Side-chain swaps in a minibinder against an archaeal DUF4443 protein

The target is a DUF4443 domain-containing protein from Archaea.

Target sequence: MPKAKGPLPRFSEIHIQLTLDLISKHRRIGRQQLANKLGIGEGSVRTILDHLKERGLITSSRGGHALTEKGKSFLREPREFVSVDAGDLTVGKANVATVVRGAADRVKRGIEQRDEAIKVGANGATVLVFKGGRLRLPGGFAKIKKEVSETLIKALAPQEGDVVIIGAGKDLLTAEAGARAAARTLSRQA

Starting binder sequence: DVLKAYIYLNAPNKRRDGLAVYERLRSAYEAGKLSPETRRQYEIMQDRLPELVADAKRRLAAQ

A model of the two together, with the target as the first chain:
């Protein structure tokens, strides 16, 4: 029943990343739990799991699924877009983050980034500047909760002068599209 | 609450709620009832992001 070659896949690389991450963290996570966390149907989860088995990224055994060594290596690879827990930094059900290297001096109020994310169907985008070893909101008016900041820093490894963008959306694909659109506003591309 | 106002005012589906949060902050600020930290955050937001509230009001009025 693989319809992965159909005209419109129901999942993407971000779903694959999150599925592998959840399997690595939850010894016996089931298809219903995966469907809930991914925001997709159980049929799509089954298709993802079959795809991962075909690529040799997971195995099936008594008690569920486990990552292979190839699957563990896949998770260790750097990713341009990462699903994140953004806490109170966004209003979306799904949140996807990315880093724009060296873009801190091009951030003003974050409104341009928000507006571009909204244009592609996202709920918005939150812009953070990494400066002085910390993630900061535009204007620096409030502190970010330490747990959320540490989670983002661990996932994205920003360096001094980088910008973290969190796209928020109703699902992972919309959140990623928002993050991508917002990130393009800070590109040096002419 | 200042962070909440900021995030909500920037979200299309939360702008009305964001304005409500902002107005409570403004009223408390004028009455001298904000904690020192919240007062500082409010003042910095007003100084550095002066168009945030005006932008949200314009977008709501344009419906």
């Amino acid at each position: 029943m693989p319809k992965a070659k159909g005209p419109l896949p129901r999942f993407s690389e971000i779903h694959i990343q999150l599925t592998l991450d959840l399997i690595s963290k939850h010894r016996r996570i089931g298809r219903q739990q995966l469907a809930n966390k991914l925001g997709i149907g159980e049929g799509s989860v089954r298709t993802i799991l079959d795809h991962l088995k075909e690529r040799g990224l997971i195995t099936s055994s008594r008690g569920g699924h486990a990552l292979t060594e190839k699957g563990k290596s896949f998770l260790r690879e750097p990713r341009e877009f990462v699903s994140v827990d953004a806490g109170d930094l966004t209003v979306g059900k799904a949140n996807v983050a990315t880093v724009v290297r060296g873009a801190a001096d091009r951030v003003k109020r974050g409104i341009e980034q928000r507006d571009e994310a909204i244009k592609v169907g996202a709920n918005g985008a939150t812009v953070l500047v990494f400066k002085g070893g910390r993630l900061r909101l535009p204007g620096g008016f409030a502190k970010i909760k330490k747990e959320v900041s540490e989670t983002l820093i661990k996932a994205l490894a920003p360096q001094e002068g980088d910008v973290v963008i969190i796209g928020a959306g109703k699902d992972l694909l919309t959140a990623e599209a928002g993050a991508r659109a917002a990130a393009r506003t800070l590109s040096r591309q002419a | 609450d200042v962070l909440k106002a900021y995030i909500y005012l920037n979200a299309p589906n939360k702008r009305r709620d964001g304005l409500a949060v902002y107005e409570r902050l403004r009223s408390a600020y004028e009455a001298g009832k904000l904690s020192p930290e919240t007062r500082r955050q409010y003042e910095i937001m007003q100084d550095r992001l002066p168009e945030l509230v005006a932008d949200a009001k314009r977008r709501l009025a344009a419906q």

All the structures and binding outcomes here are computed predictions, and none was measured in an assay.

If you make L49K in the starting binder, our first template, predicted binding drops sharply. The binder's Leu49 sits in a loop and rests against target Arg109 and Phe141, and with lysine there the complex has no reliable pose. Presumably a positive charge is a poor substitute for a hydrocarbon beside an arginine and an aromatic ring.

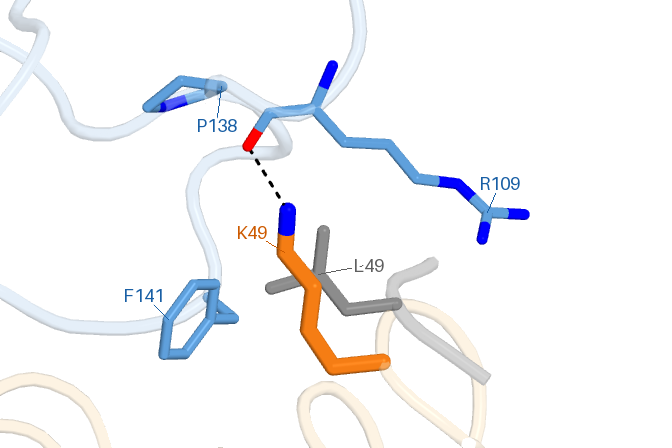
The L49K swap near target Arg109, Pro138 and Phe141, with the old side chain gray, the new one orange and target residues blue. Dashes in these pictures mark polar contacts in a single prediction; the discussion ignores those that don't recur across predictions.

Honestly, the Q41L variant looks like a big step backward in the prediction. Gln41, on the binder's third helix, touches target Phe141 and Ala142, and the leucine version cannot be placed confidently. Leucine might seem a natural partner for phenylalanine, so the contacts don't explain this loss.

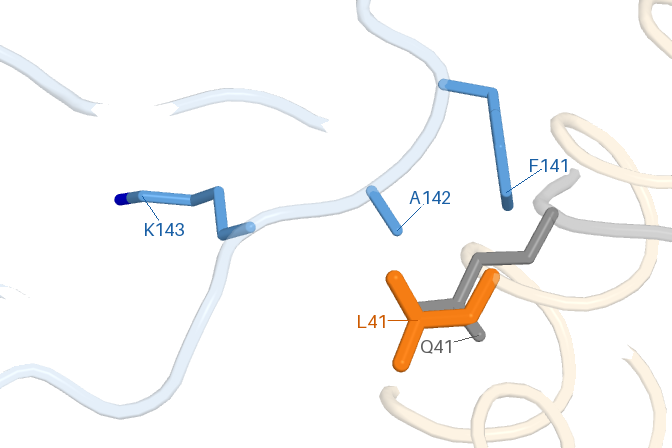
The Q41L swap with target Phe141, Ala142 and Lys143.

Set against the template, N10G ranks higher for predicted binding and is carried forward. Asn10, on the binder's first helix, hydrogen-bonds to target Arg114 and packs against it, whereas glycine only grazes that area. Elsewhere, binder Leu3 gains target Phe141 and binder Tyr6 bonds to the backbone of target Arg109, although binder Arg48 lets go of target Gly139. Removing the side chain may let the helix settle better.

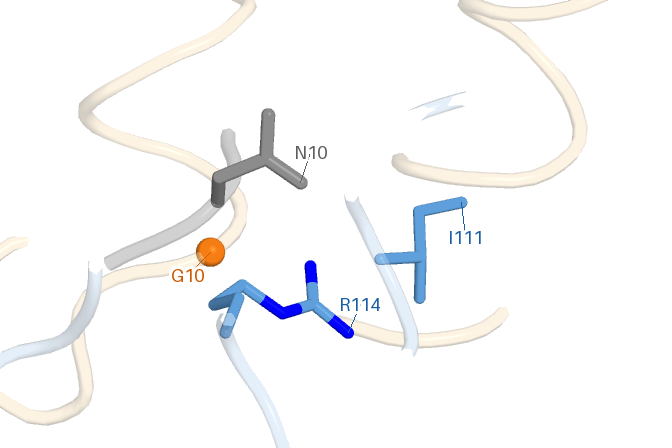
The N10G swap with target Ile111 and Arg114.

Make G10W in this new template, and predicted binding falls steeply. The binder's Gly10 lies just within reach of target Arg114, Ile118 and Asn123, and tryptophan leaves no trustworthy pose. There is probably too little room for an indole.

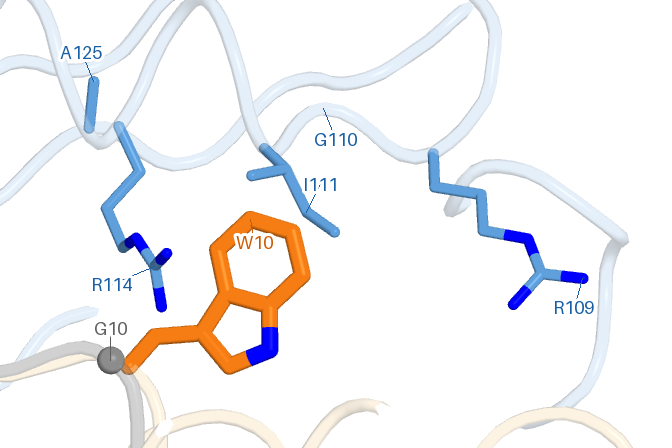
The G10W swap with target Arg109, Gly110, Ile111, Arg114 and Ala125.

The K14M/Q41M variant looks like a major setback in the model. In the template, the binder's loop residue Lys14 lies against target Val91, and its Gln41 against target Ala142. With two methionines the binder finds no convincing placement, and either swap could be responsible.

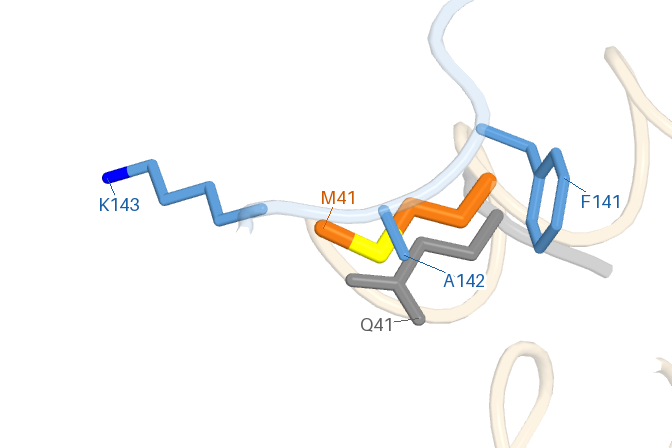
The Q41M swap with target Phe141, Ala142 and Lys143.

Compared with the template, Y6Q ranks far lower for predicted binding. Tyr6, on the binder's first helix, both hydrogen-bonds to the backbone of target Arg109 and packs against target Phe141. Glutamine could offer a hydrogen bond, but it gives no dependable pose, suggesting that the ring's reach and surface matter.

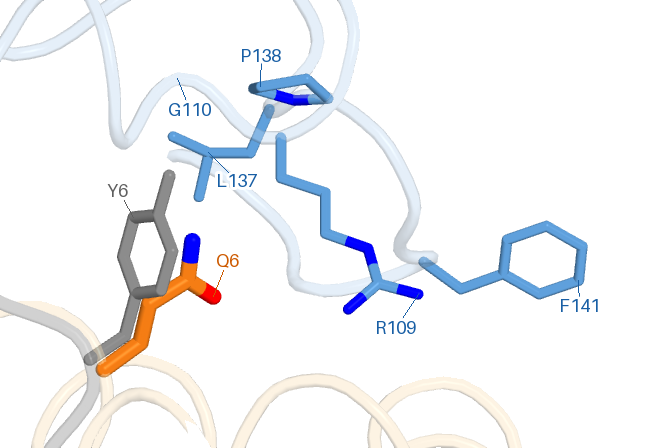
The Y6Q swap with target Arg109, Gly110, Leu137, Pro138 and Phe141.

If you make P12S, predicted binding goes up, and this becomes the template. The binder's loop residue Pro12 leans on target Ile118 and Asn123, while serine makes a backbone-to-backbone hydrogen bond with that asparagine. Next door, binder Ala11 picks up target Val91, and binder Asn13 bonds to that valine's backbone and touches target Asn123. Replacing proline frees an amide NH and loosens the chain, which may help the loop fit.

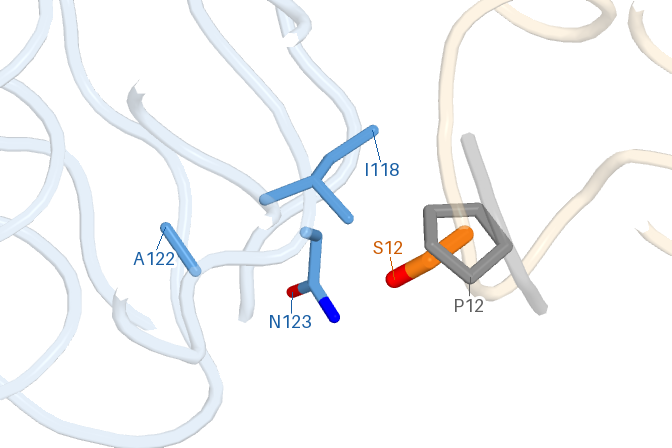
The P12S swap with target Ile118, Ala122 and Asn123.

Frankly, N13I/M45F looks much worse in the prediction. Isoleucine at binder position 13 packs against target Val91 and Asn123 but gives up the hydrogen bond to the valine's backbone, and binder Lys14 loses that valine too. On the binder's third helix, Phe45 meets target Phe141 just as methionine does. The lost bond is a plausible cause, but the swaps are not separated.

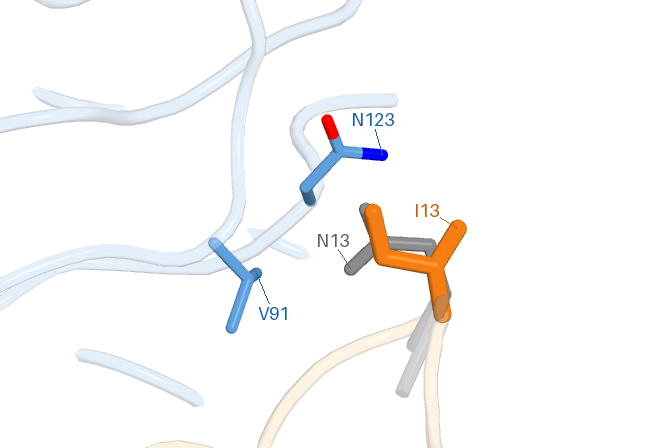
The N13I swap with target Val91 and Asn123.

Benchmarked against the template, N13Y ranks far lower for modelled binding. Tyrosine keeps the hydrogen bond to the backbone of target Val91 and packs against both that residue and target Asn123, while binder Ala11 slips off the valine. So small a change in contacts hardly explains so large a drop.

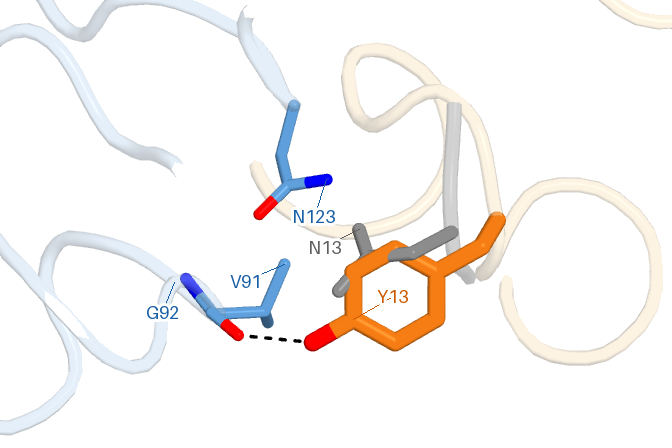
The N13Y swap with target Val91, Gly92 and Asn123.

Put I7N/A11V into the binder, and expected binding goes down a long way. Ile7 on its first helix covers target Leu89 and Thr90, and its Ala11 touches target Val91. The variant has no credible pose. A polar amide may spoil the hydrophobic contact, or the added valine may crowd the loop.

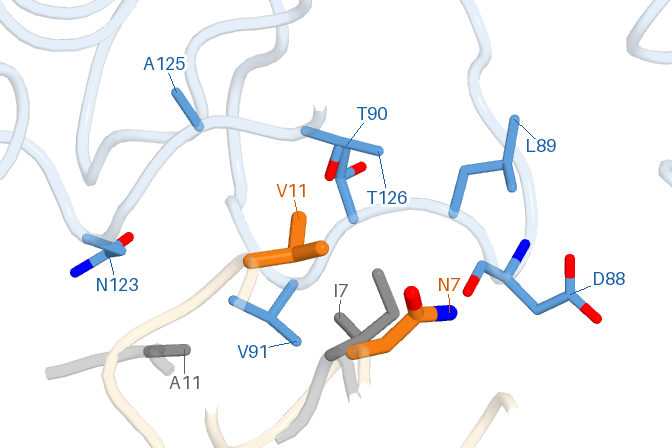
The I7N/A11V variant laid onto the earlier design's pose, with target residues including Leu89, Thr90, Val91 and Ala125.

The R15L/R26K variant looks like an improvement in the prediction and takes over as the template. Both swaps are on the binder's second helix: position 15 goes from brushing target Ile118 to brushing target Arg114, and position 26 makes no lasting contact either way. The gains lie elsewhere. Binder Tyr6 reaches target Pro138, the backbone of binder Leu9 bonds to target Arg114, and binder Ala11 pairs its backbone with that of target Ala125, while some earlier loop bonds go. Removing a positive charge near target Arg114 may help, but neither swap can be credited alone.

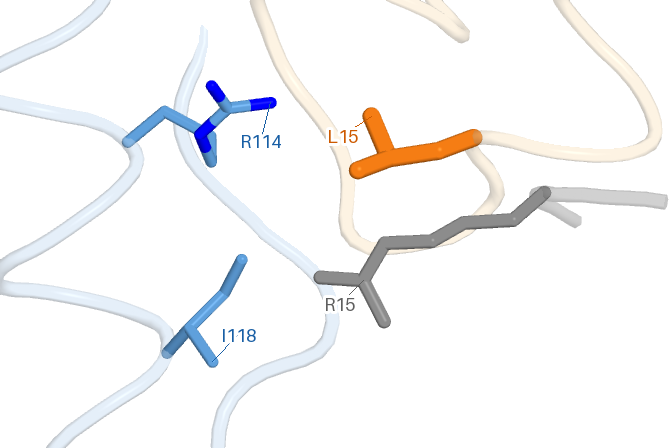
The R15L swap with target Arg114 and Ile118.

Next to this template, L52K/D55E ranks much lower for predicted binding. On the binder's fourth helix, Leu52 and Asp55 only skim target Ile111, with the aspartate also near target Arg114. The variant cannot be positioned with confidence, which such light contacts do little to explain.

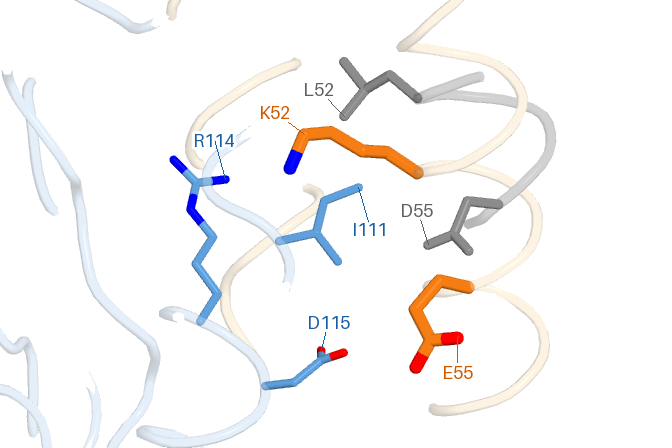
The L52K/D55E swaps with target Ile111, Arg114 and Asp115.

If you make Y6I/I7N, predicted binding plunges. By now binder Tyr6 contacts target Leu137, Pro138 and Phe141 as well as the backbone of target Arg109, and binder Ile7 still covers target Leu89 and Thr90. No reliable pose survives their replacement, consistent with the earlier losses involving these positions.

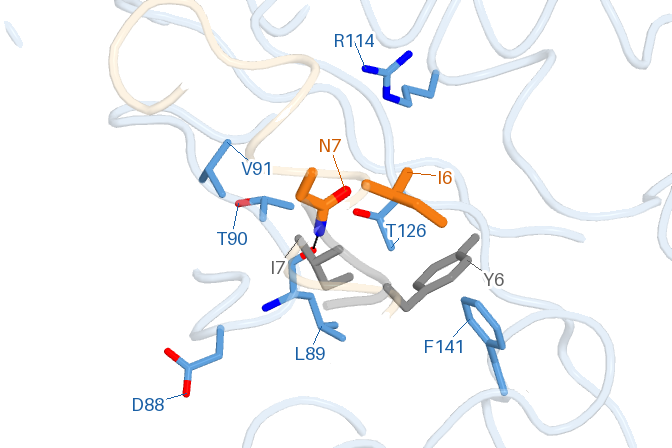
The Y6I/I7N swaps with target residues including Leu89, Thr90, Arg114 and Phe141.

Honestly, G10E/M45V looks like a step backward in the model. Binder Glu10 forms a salt bridge with target Arg109 and packs against target Ile111, and binder Val45 keeps target Phe141. However, the binder's first helix loses contacts from Val2, Leu3 and Tyr6 to target Phe141, Leu137 and Pro138, respectively, despite new packing elsewhere. A side chain at position 10 may shift that helix, though the valine could also contribute.

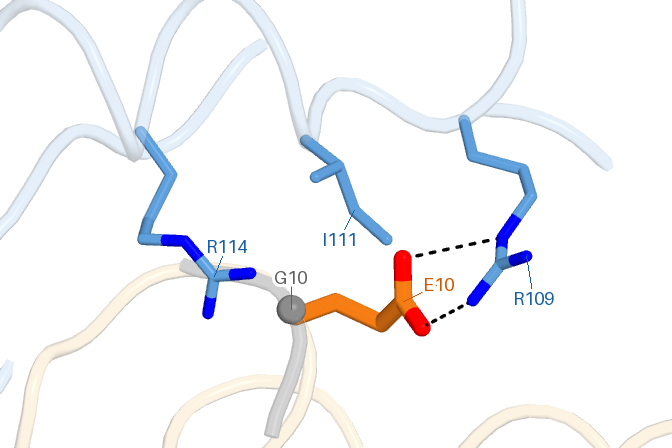
The G10E swap with target Arg109, Ile111 and Arg114.

Against the template, N13Q ranks far lower for computed binding. Binder Asn13 now packs against target Ile118 and Asn123 and pairs its backbone with the latter, which glutamine scarcely reaches. Binder Ser12 takes over that pairing, while binder Ala11 loses target Ala125 and Thr126. One extra methylene seems enough to shift the loop's register.

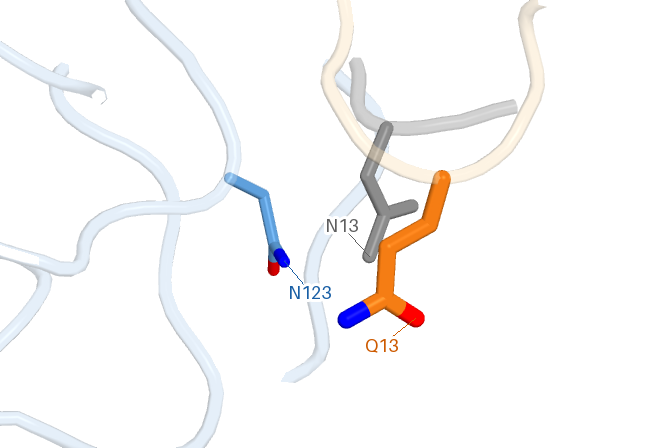
The N13Q swap with target Asn123, the old binder laid onto the new pose.

Make R48H/L52G, and predicted binding falls heavily. Arg48, on the binder's third helix, hydrogen-bonds to the backbone of target Gly139, whereas histidine bonds to target Arg109. Binder Gly52 has no stable contact, and the backbone bonds from binder Leu9 and Ala11 disappear. Either the shorter reach of histidine or a helix loosened by glycine could be responsible.

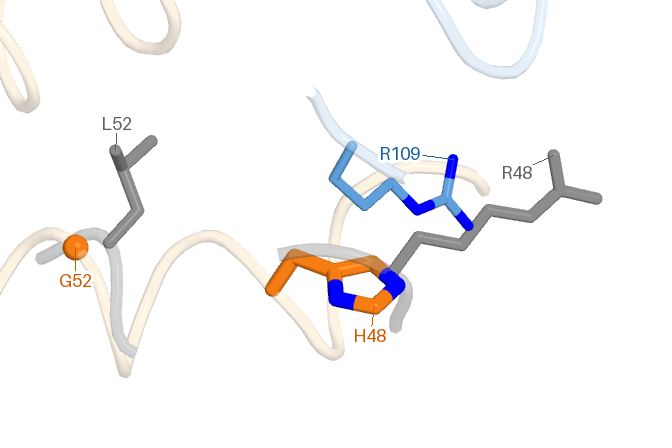
The R48H/L52G swaps with target Arg109, the old binder laid onto the new pose.

The I44Y variant looks like a step down in the prediction. Ile44, on the binder's third helix, sits against target Phe141, which tyrosine only grazes. The binder's Val2, Leu3 and Tyr6 also lose packing, so the larger ring may disturb the surrounding fit.

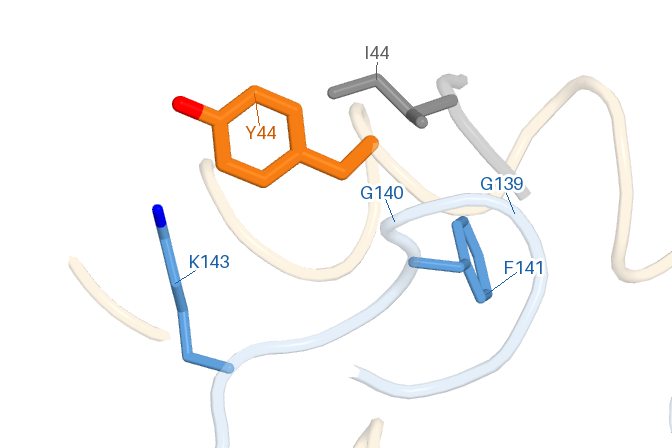
The I44Y swap with target Gly139, Gly140, Phe141 and Lys143.

The best design overall is N10G/P12S/R15L/R26K, which ranks far above the start for predicted binding and has a confidently modelled interface.

Final binder sequence: DVLKAYIYLGASNKLRDGLAVYERLKSAYEAGKLSPETRRQYEIMQDRLPELVADAKRRLAAQ

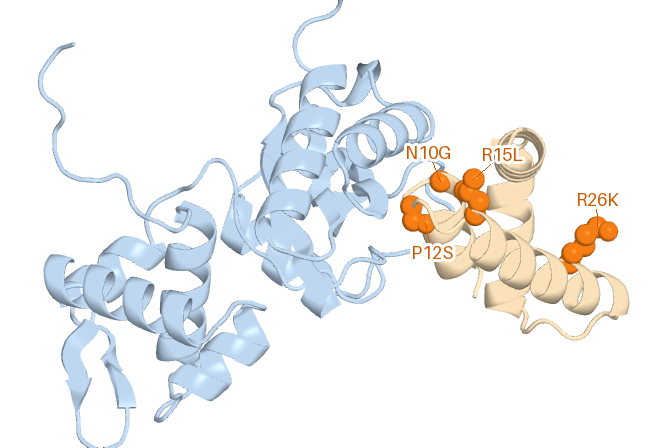
The whole final complex, with the target pale blue, the binder pale orange and the side chains that differ from the start as orange spheres.

The predictions favor a binder that surrounds target Phe141 with hydrophobic side chains, here Val2, Leu3, Tyr6, Ile44, Met45 and Leu49, with the tyrosine also bonding to the target backbone. Binder Ile7 and Tyr8 extend that packing over target Leu89 to Val91. They also favor glycine at binder position 10, serine at 12 and asparagine at 13, in a stretch that pairs its backbone with target Asn123 and Ala125. Binder Leu15 and Lys26 are favored as a pair. The binder's polar residues include Gln41 against target Ala142, Arg48 bonded to target Gly139, and the untested Arg59 in a salt bridge with target Asp115.

On the binder, the predictions argue against bulk at position 10, larger residues at 13, glutamine at 6, leucine at 41, tyrosine at 44 and lysine at 49. The cautions at 7, 11, 14, 45, 48, 52 and 55 are less certain, because those positions change only in paired swaps.